# Nanobody mutations against a Duganella DUF2384 protein

The target is a DUF2384 domain-containing protein from Duganella, and the sequence used may be just one domain of it.

Target sequence: MCNDEDYRAARERTIKKMLNMCEWLTHDALVERIGQPWAEEAIVQWETEQRIFSIPSEDGKLYPRFQFDETMKPVLVIKDILALLAKDDSIAIAAWFIFKNGWIEKIVDGKIVSVAPMHALEDREAVLAAARNERGTHFA

The binder is a nanobody (VHH) of 115 residues, numbered sequentially along the chain.

Starting binder sequence: QVQLQESGGGLVQPGGSLRLSCAASGSISSSYDMGWYRQPPGKQREWVATIIDEDTIFYADSVKGRFAISRDNAKNTVYLQMNDLKPEDTAVYYCNAWRASRTSWGQGTQVTVSS

The target's site combines helical residues (Trp38, Glu41, Ala42, Gln45, Trp46) with loop residues (Gln36, Pro37, Arg51, Glu70, Thr71, Lys73). At the start, the binder's Trp47, Thr50, Ile52 and Phe58 gather around target Trp38, while its Asp33 and Asp53 form salt bridges with target Lys73 and Arg51, respectively.

All structures and effects described here come from computation, not experiment. Each mutant is made from the best design so far and compared with it.

## Isoleucine 52 to methionine and phenylalanine 58 to methionine

Following these two CDR2 mutations, the binder is predicted to bind far more weakly. Ile52 originally lies against target Trp38 and Lys73, and Phe58 covers target Trp38, Glu41, Ala42 and Gln45. The mutant cannot be placed reliably on the target. Flexible methionines may fit this surface less well, but the effects of the two cannot be separated.

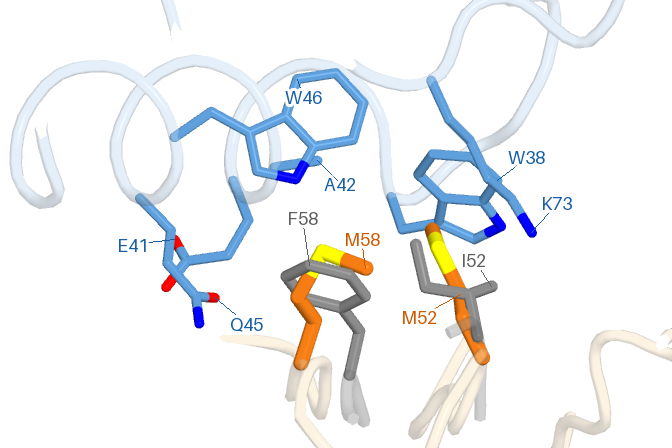
Isoleucine 52 and phenylalanine 58 to methionine near target Trp38, Glu41 and Lys73, with old side chains gray, new ones orange and target residues blue. Dashes in these pictures mark polar contacts in a single prediction; the text goes by what most predictions agree on, which may be fewer bonds.

## Aspartate 33 to valine and threonine 50 to valine

Predicted affinity for this mutant goes down sharply. Valine cannot keep the salt bridge from Asp33, in CDR1, to target Lys73, and it removes the hydroxyl of Thr50, in CDR2 beside target Trp38. No dependable complex emerges, and either mutation could be responsible.

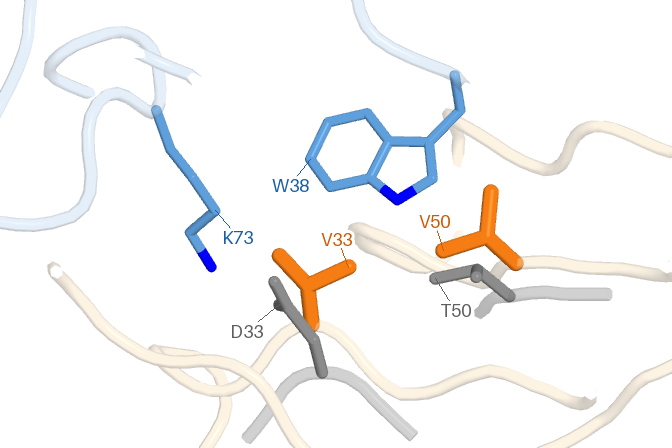
Aspartate 33 and threonine 50 to valine, with target Trp38 and Lys73.

## Phenylalanine 58 to histidine and alanine 100 to leucine

Carrying both mutations, the binder is greatly impaired in modelled binding. Histidine puts a smaller, polar ring where Phe58 meets the target's helix, and leucine enlarges a CDR3 residue that only grazes target Thr71. With the mutant's placement uncertain, neither mutation can be singled out.

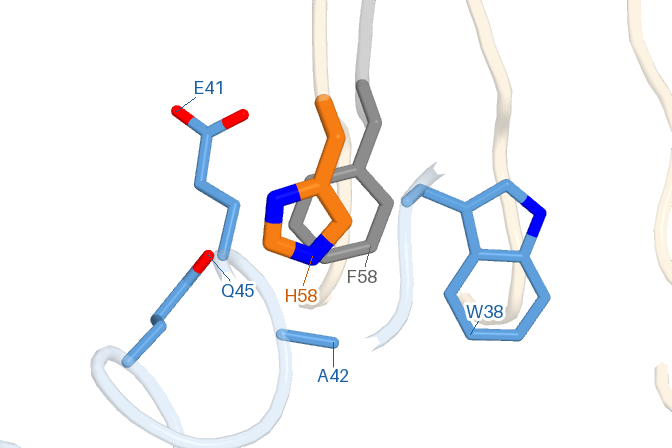
Phenylalanine 58 to histidine, with target Trp38, Glu41, Ala42 and Gln45.

## Threonine 50 to valine

This single mutant falls far short of the best design so far in predicted binding. The packing of Thr50 against target Trp38 gives way to a complex with no trustworthy arrangement. Valine has nearly the shape of threonine, so the hydroxyl probably matters, perhaps within the binder, since it shows no hydrogen bond to the target. This mutation could alone account for the earlier double valine result, leaving the importance of Asp33 open.

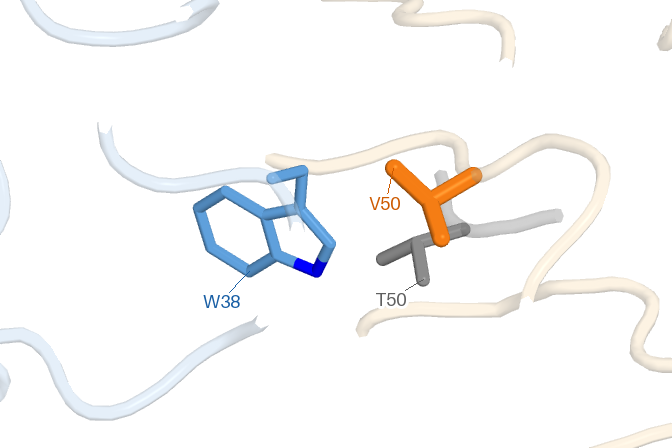
Threonine 50 to valine, beside target Trp38.

## Tryptophan 98 to histidine and serine 101 to glycine

This CDR3 mutant is predicted to bind the target better. Trp98 rests against target Thr71, whereas the smaller His98 lightly touches target Gln36. Position 101 makes no lasting contact as either residue. Less bulk or a more flexible backbone may help the loop settle, but the credit cannot be divided. Both mutations are carried forward.

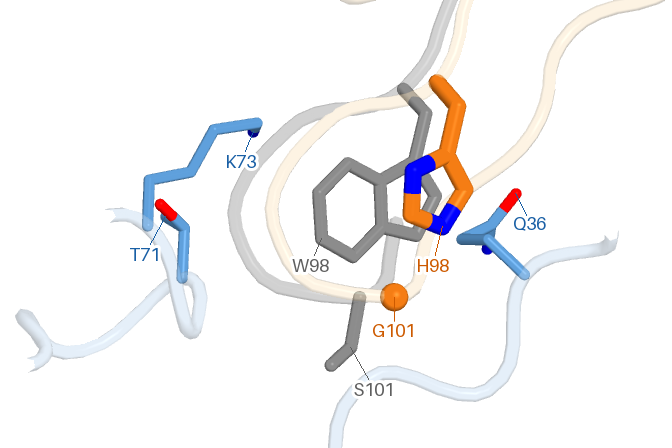
Tryptophan 98 to histidine and serine 101 to glycine, with target Gln36, Thr71 and Lys73.

## Aspartate 53 to proline

With proline introduced here in CDR2, computed affinity rises. The salt bridge from Asp53 to target Arg51 disappears and Pro53 merely brushes target Lys73, while the binder's His98 settles more closely against target Gln36. The local contacts do not explain the gain, though proline may hold the loop in a useful shape. Pro53 is kept.

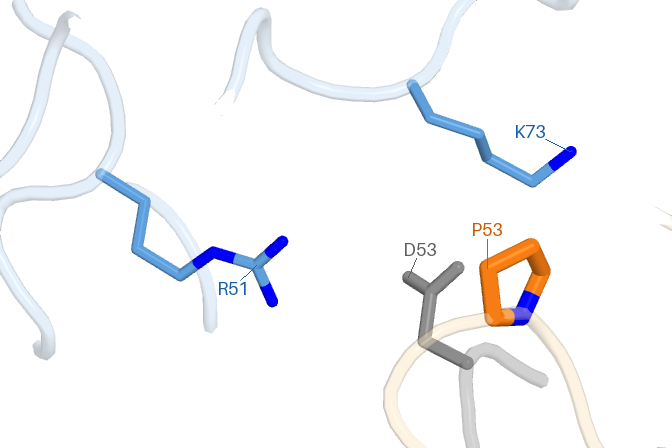
Aspartate 53 to proline, with target Arg51 and Lys73.

## Threonine 56 to isoleucine and alanine 100 to leucine

Following these mutations, the binder is expected to bind more weakly. Ile56 in CDR2, like the threonine it replaces, only skims target Gln45 and Arg51. Leu100 packs against target Glu70 and Thr71, where alanine hardly reaches Thr71. Both put hydrophobic bulk beside polar groups, which may cost more than the added contact returns.

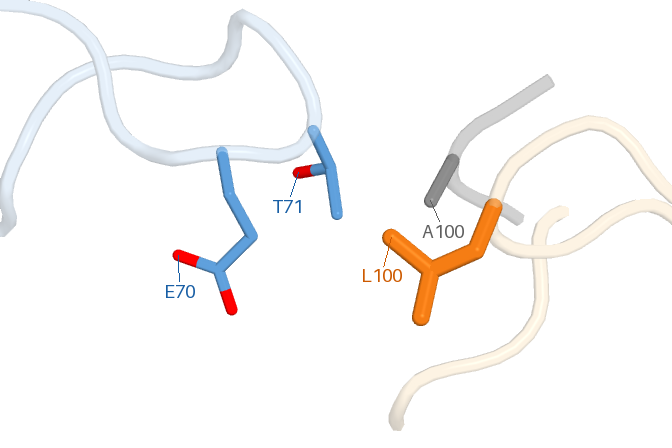
Alanine 100 to leucine, with target Glu70 and Thr71.

## Phenylalanine 58 to asparagine

Predicted affinity for the asparagine mutant drops steeply. In the best design so far, Phe58 lies across target Trp38, Glu41 and Ala42; with Asn58, the binder finds no convincing position. A short polar amide is probably a poor cover for the target's tryptophan and alanine.

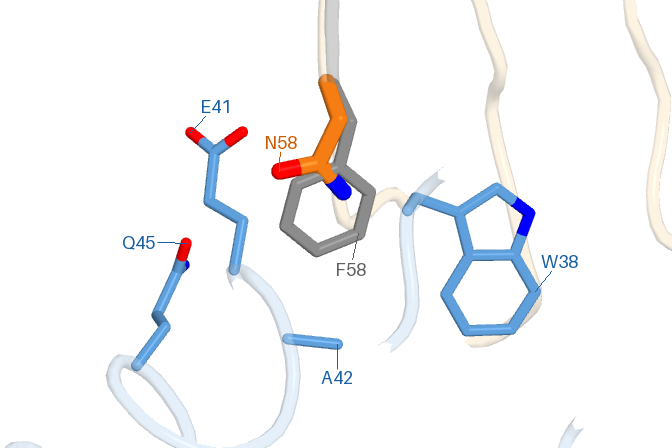
Phenylalanine 58 to asparagine, laid onto the earlier design's pose, with target Trp38, Glu41, Ala42 and Gln45.

## Phenylalanine 58 to isoleucine

Carrying isoleucine here, the binder is severely impaired in predicted binding. Ile58 meets the same target residues as the ring, Trp38, Glu41 and Ala42, but the interface shifts. Binder Tyr37 reaches target Pro37, binder Thr56 hydrogen-bonds to target Trp46 and Arg51, and binder Lys64 loses its salt bridge to target Glu41. Hydrophobicity alone seems insufficient, which suggests that the flat ring matters.

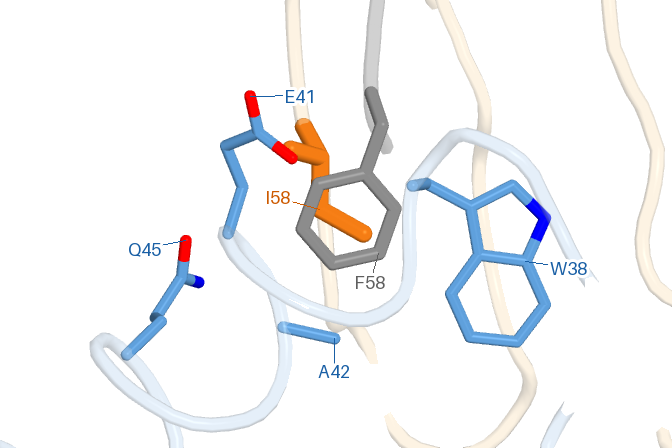
Phenylalanine 58 to isoleucine, with target Trp38, Glu41, Ala42 and Gln45.

## Isoleucine 52 to leucine

The leucine mutant roughly matches the best design so far in computed binding. Leu52 keeps the packing against target Trp38 and Lys73, so the position appears to tolerate different branching. Binder Glu54 gains a salt bridge to target Arg51, without net benefit. Ile52 stays.

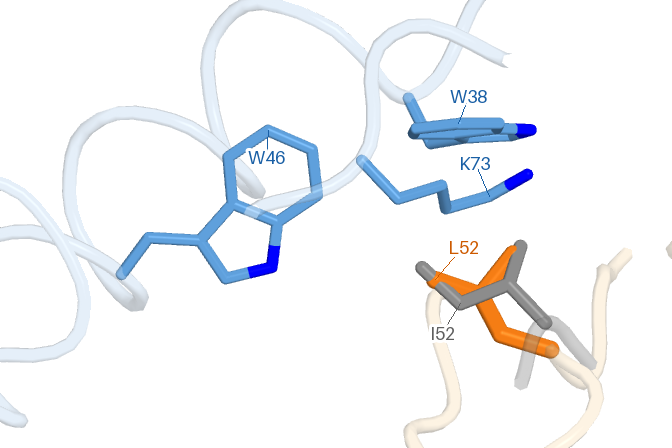
Isoleucine 52 to leucine, with target Trp38, Trp46 and Lys73.

## Phenylalanine 58 to glycine

The glycine mutant is predicted to bind far worse. Of the ring's contacts with target Trp38, Glu41 and Ala42, only a faint touch on Glu41 remains, and binder His98 loses its packing on target Gln36. Binder Thr56 now meets target Ala42 and hydrogen-bonds to target Trp46 and Arg51. As with isoleucine, these substitute contacts apparently cannot replace the ring.

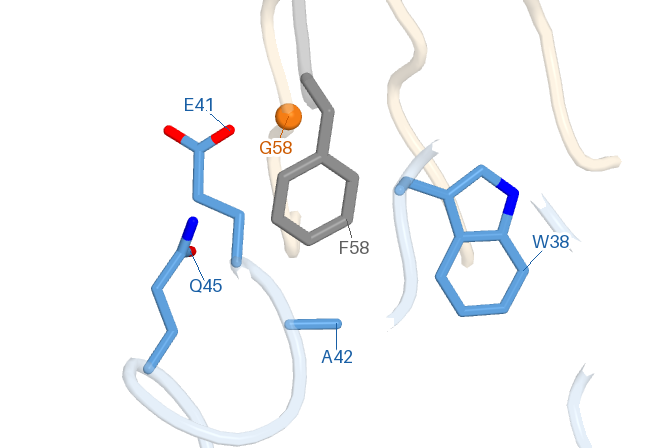
Phenylalanine 58 to glycine, with target Trp38, Glu41, Ala42 and Gln45.

## Proline 53 to tryptophan and alanine 100 to tyrosine

With these two aromatics introduced, modelled affinity falls a long way. Trp53 spreads over target Arg51, Lys73 and Pro74, and Tyr100 presses on target Thr71, where the old residues make only glancing contact. Binder Phe58 regains target Gln45, but binder His98 no longer packs against target Gln36. The bulk may disturb the overall fit, or the proline may be missed; this pair cannot tell which.

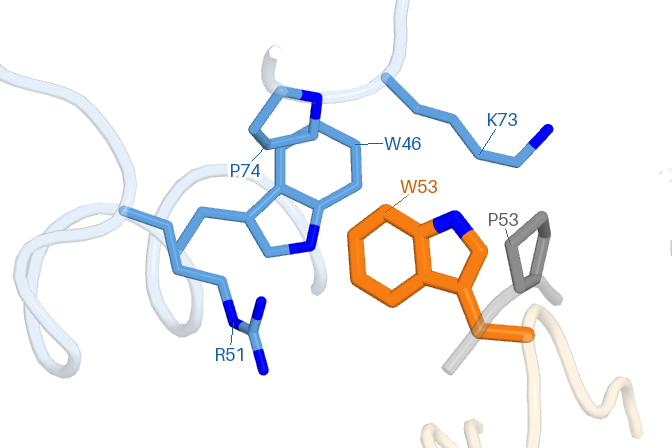
Proline 53 to tryptophan, with target Trp46, Arg51, Lys73 and Pro74.

## Glutamate 54 to aspartate

Following this CDR2 mutation, the binder is predicted to bind more strongly. Glu54 lies against target Leu76, whereas the shorter Asp54 forms a salt bridge with target Arg51. Glutamate makes that bridge in the Leu52 mutant without a net gain, so aspartate's advantage may lie in reaching it with a less flexible side chain. Asp54 is carried forward.

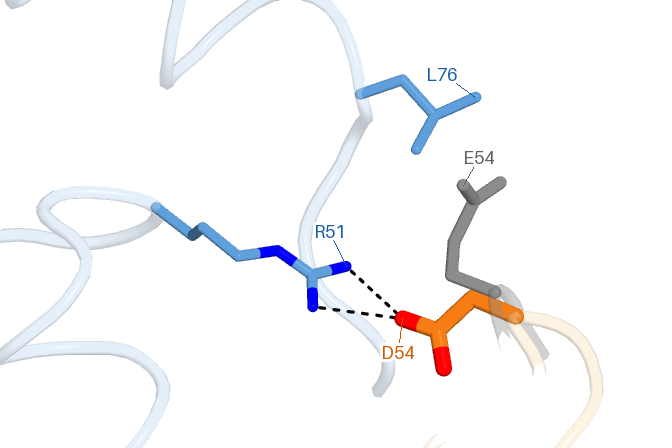
Glutamate 54 to aspartate, with target Arg51 and Leu76.

## Aspartate 54 to glycine

Predicted affinity for this mutant goes down heavily. Gly54 loses the salt bridge to target Arg51 and makes no stable contact in its place, while binder Arg99 stops packing against target Thr71. The charge pair probably matters, although glycine may also loosen the loop.

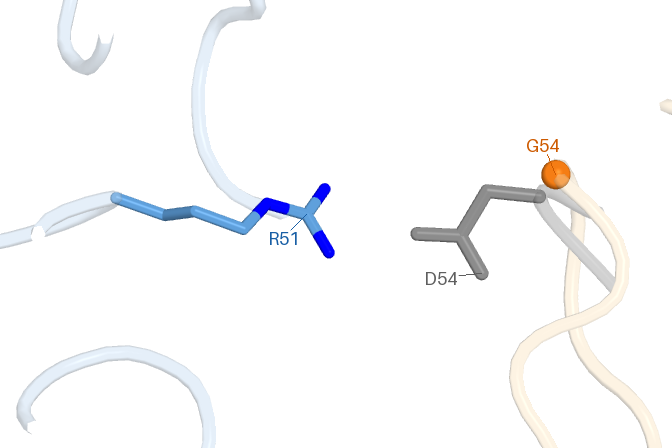
Aspartate 54 to glycine, with target Arg51.

## Threonine 56 to glutamine and histidine 98 to threonine

Carrying these mutations, the binder is impaired in computed binding. Gln56 hydrogen-bonds to target Trp46 and rests on target Arg51, more contact than threonine makes, and binder Pro53 and Phe58 close on target Lys73 and Gln45, respectively. However, Thr98 loses the histidine's hydrogen bond and packing with target Gln36, and binder Arg99 lets go of target Glu70 and Thr71. The CDR3 losses may outweigh the CDR2 gains, but neither mutation is tested alone.

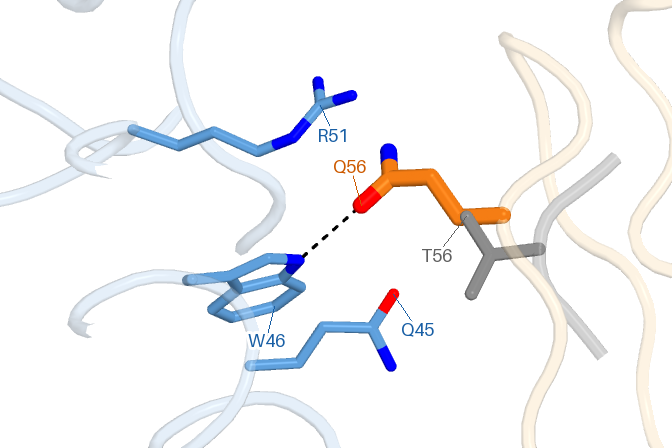
Threonine 56 to glutamine, with target Gln45, Trp46 and Arg51.

## Tyrosine 59 to arginine

This CDR2 mutant is about level with the best design so far in predicted binding. Both side chains make only marginal contact with target Glu41, and arginine forms no salt bridge, probably because it is too peripheral. Tyr59 stays.

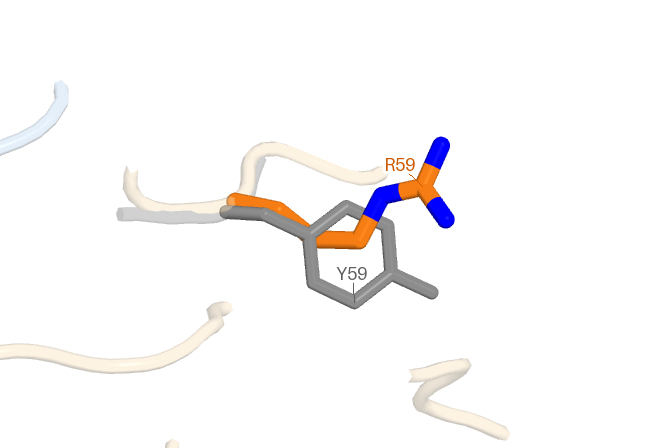
Tyrosine 59 to arginine, with no target residue close enough to be drawn.

## Arginine 99 to tyrosine

This CDR3 mutant is expected to bind about equally well. Tyr99 gives up the salt bridge to target Glu70 but keeps the packing against target Thr71. The bridge therefore seems dispensable, or the ring makes up for it. Arg99 stays.

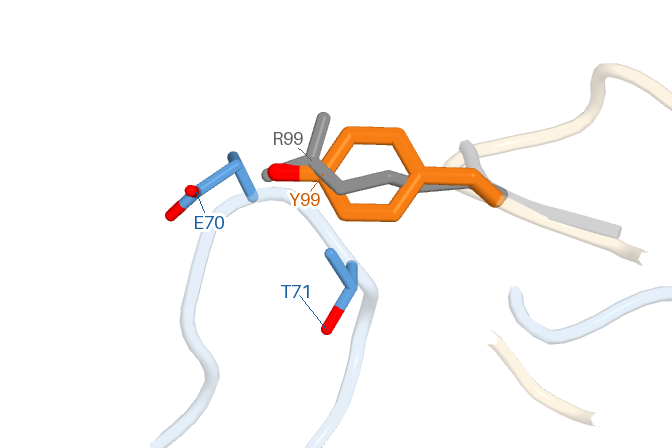
Arginine 99 to tyrosine, with target Glu70 and Thr71.

## The best design overall

The best design carries aspartate 53 to proline, glutamate 54 to aspartate, tryptophan 98 to histidine and serine 101 to glycine. It is predicted to bind far better than the starting design, with a confidently modelled interface.

Final binder sequence: QVQLQESGGGLVQPGGSLRLSCAASGSISSSYDMGWYRQPPGKQREWVATIIPDDTIFYADSVKGRFAISRDNAKNTVYLQMNDLKPEDTAVYYCNAHRAGRTSWGQGTQVTVSS

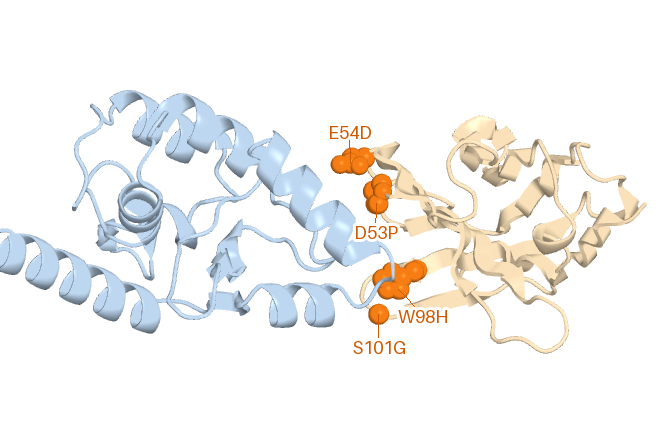
The whole final complex, with the target pale blue, the binder pale orange and side chains that differ from the start as orange spheres.

## What this target wants from a binder

The predictions favor a close fit around target Trp38, made by binder Trp47, Thr50, Ile52 and Phe58. Position 58 wants phenylalanine, position 50 prefers threonine to valine, and position 52 accepts isoleucine or leucine.

Around that core, they favor aspartate at binder position 54 facing target Arg51, with proline before it. In CDR3 they favor His98, which hydrogen-bonds to target Gln36, together with Gly101, and either arginine or tyrosine at 99 against target Thr71. Salt bridges from binder Asp33 to target Lys73 and from binder Lys64 to target Glu41 complete the interface, though neither is tested alone.

The predictions argue against replacing the ring of Phe58, removing the hydroxyl of Thr50 or stripping the side chain from Asp54. Extra bulk at binder positions 53, 56 and 100 also fares poorly, although only paired mutations test it. On this target, added contact is no gain in itself, and the predictions favor keeping the core intact while refining the loops around it.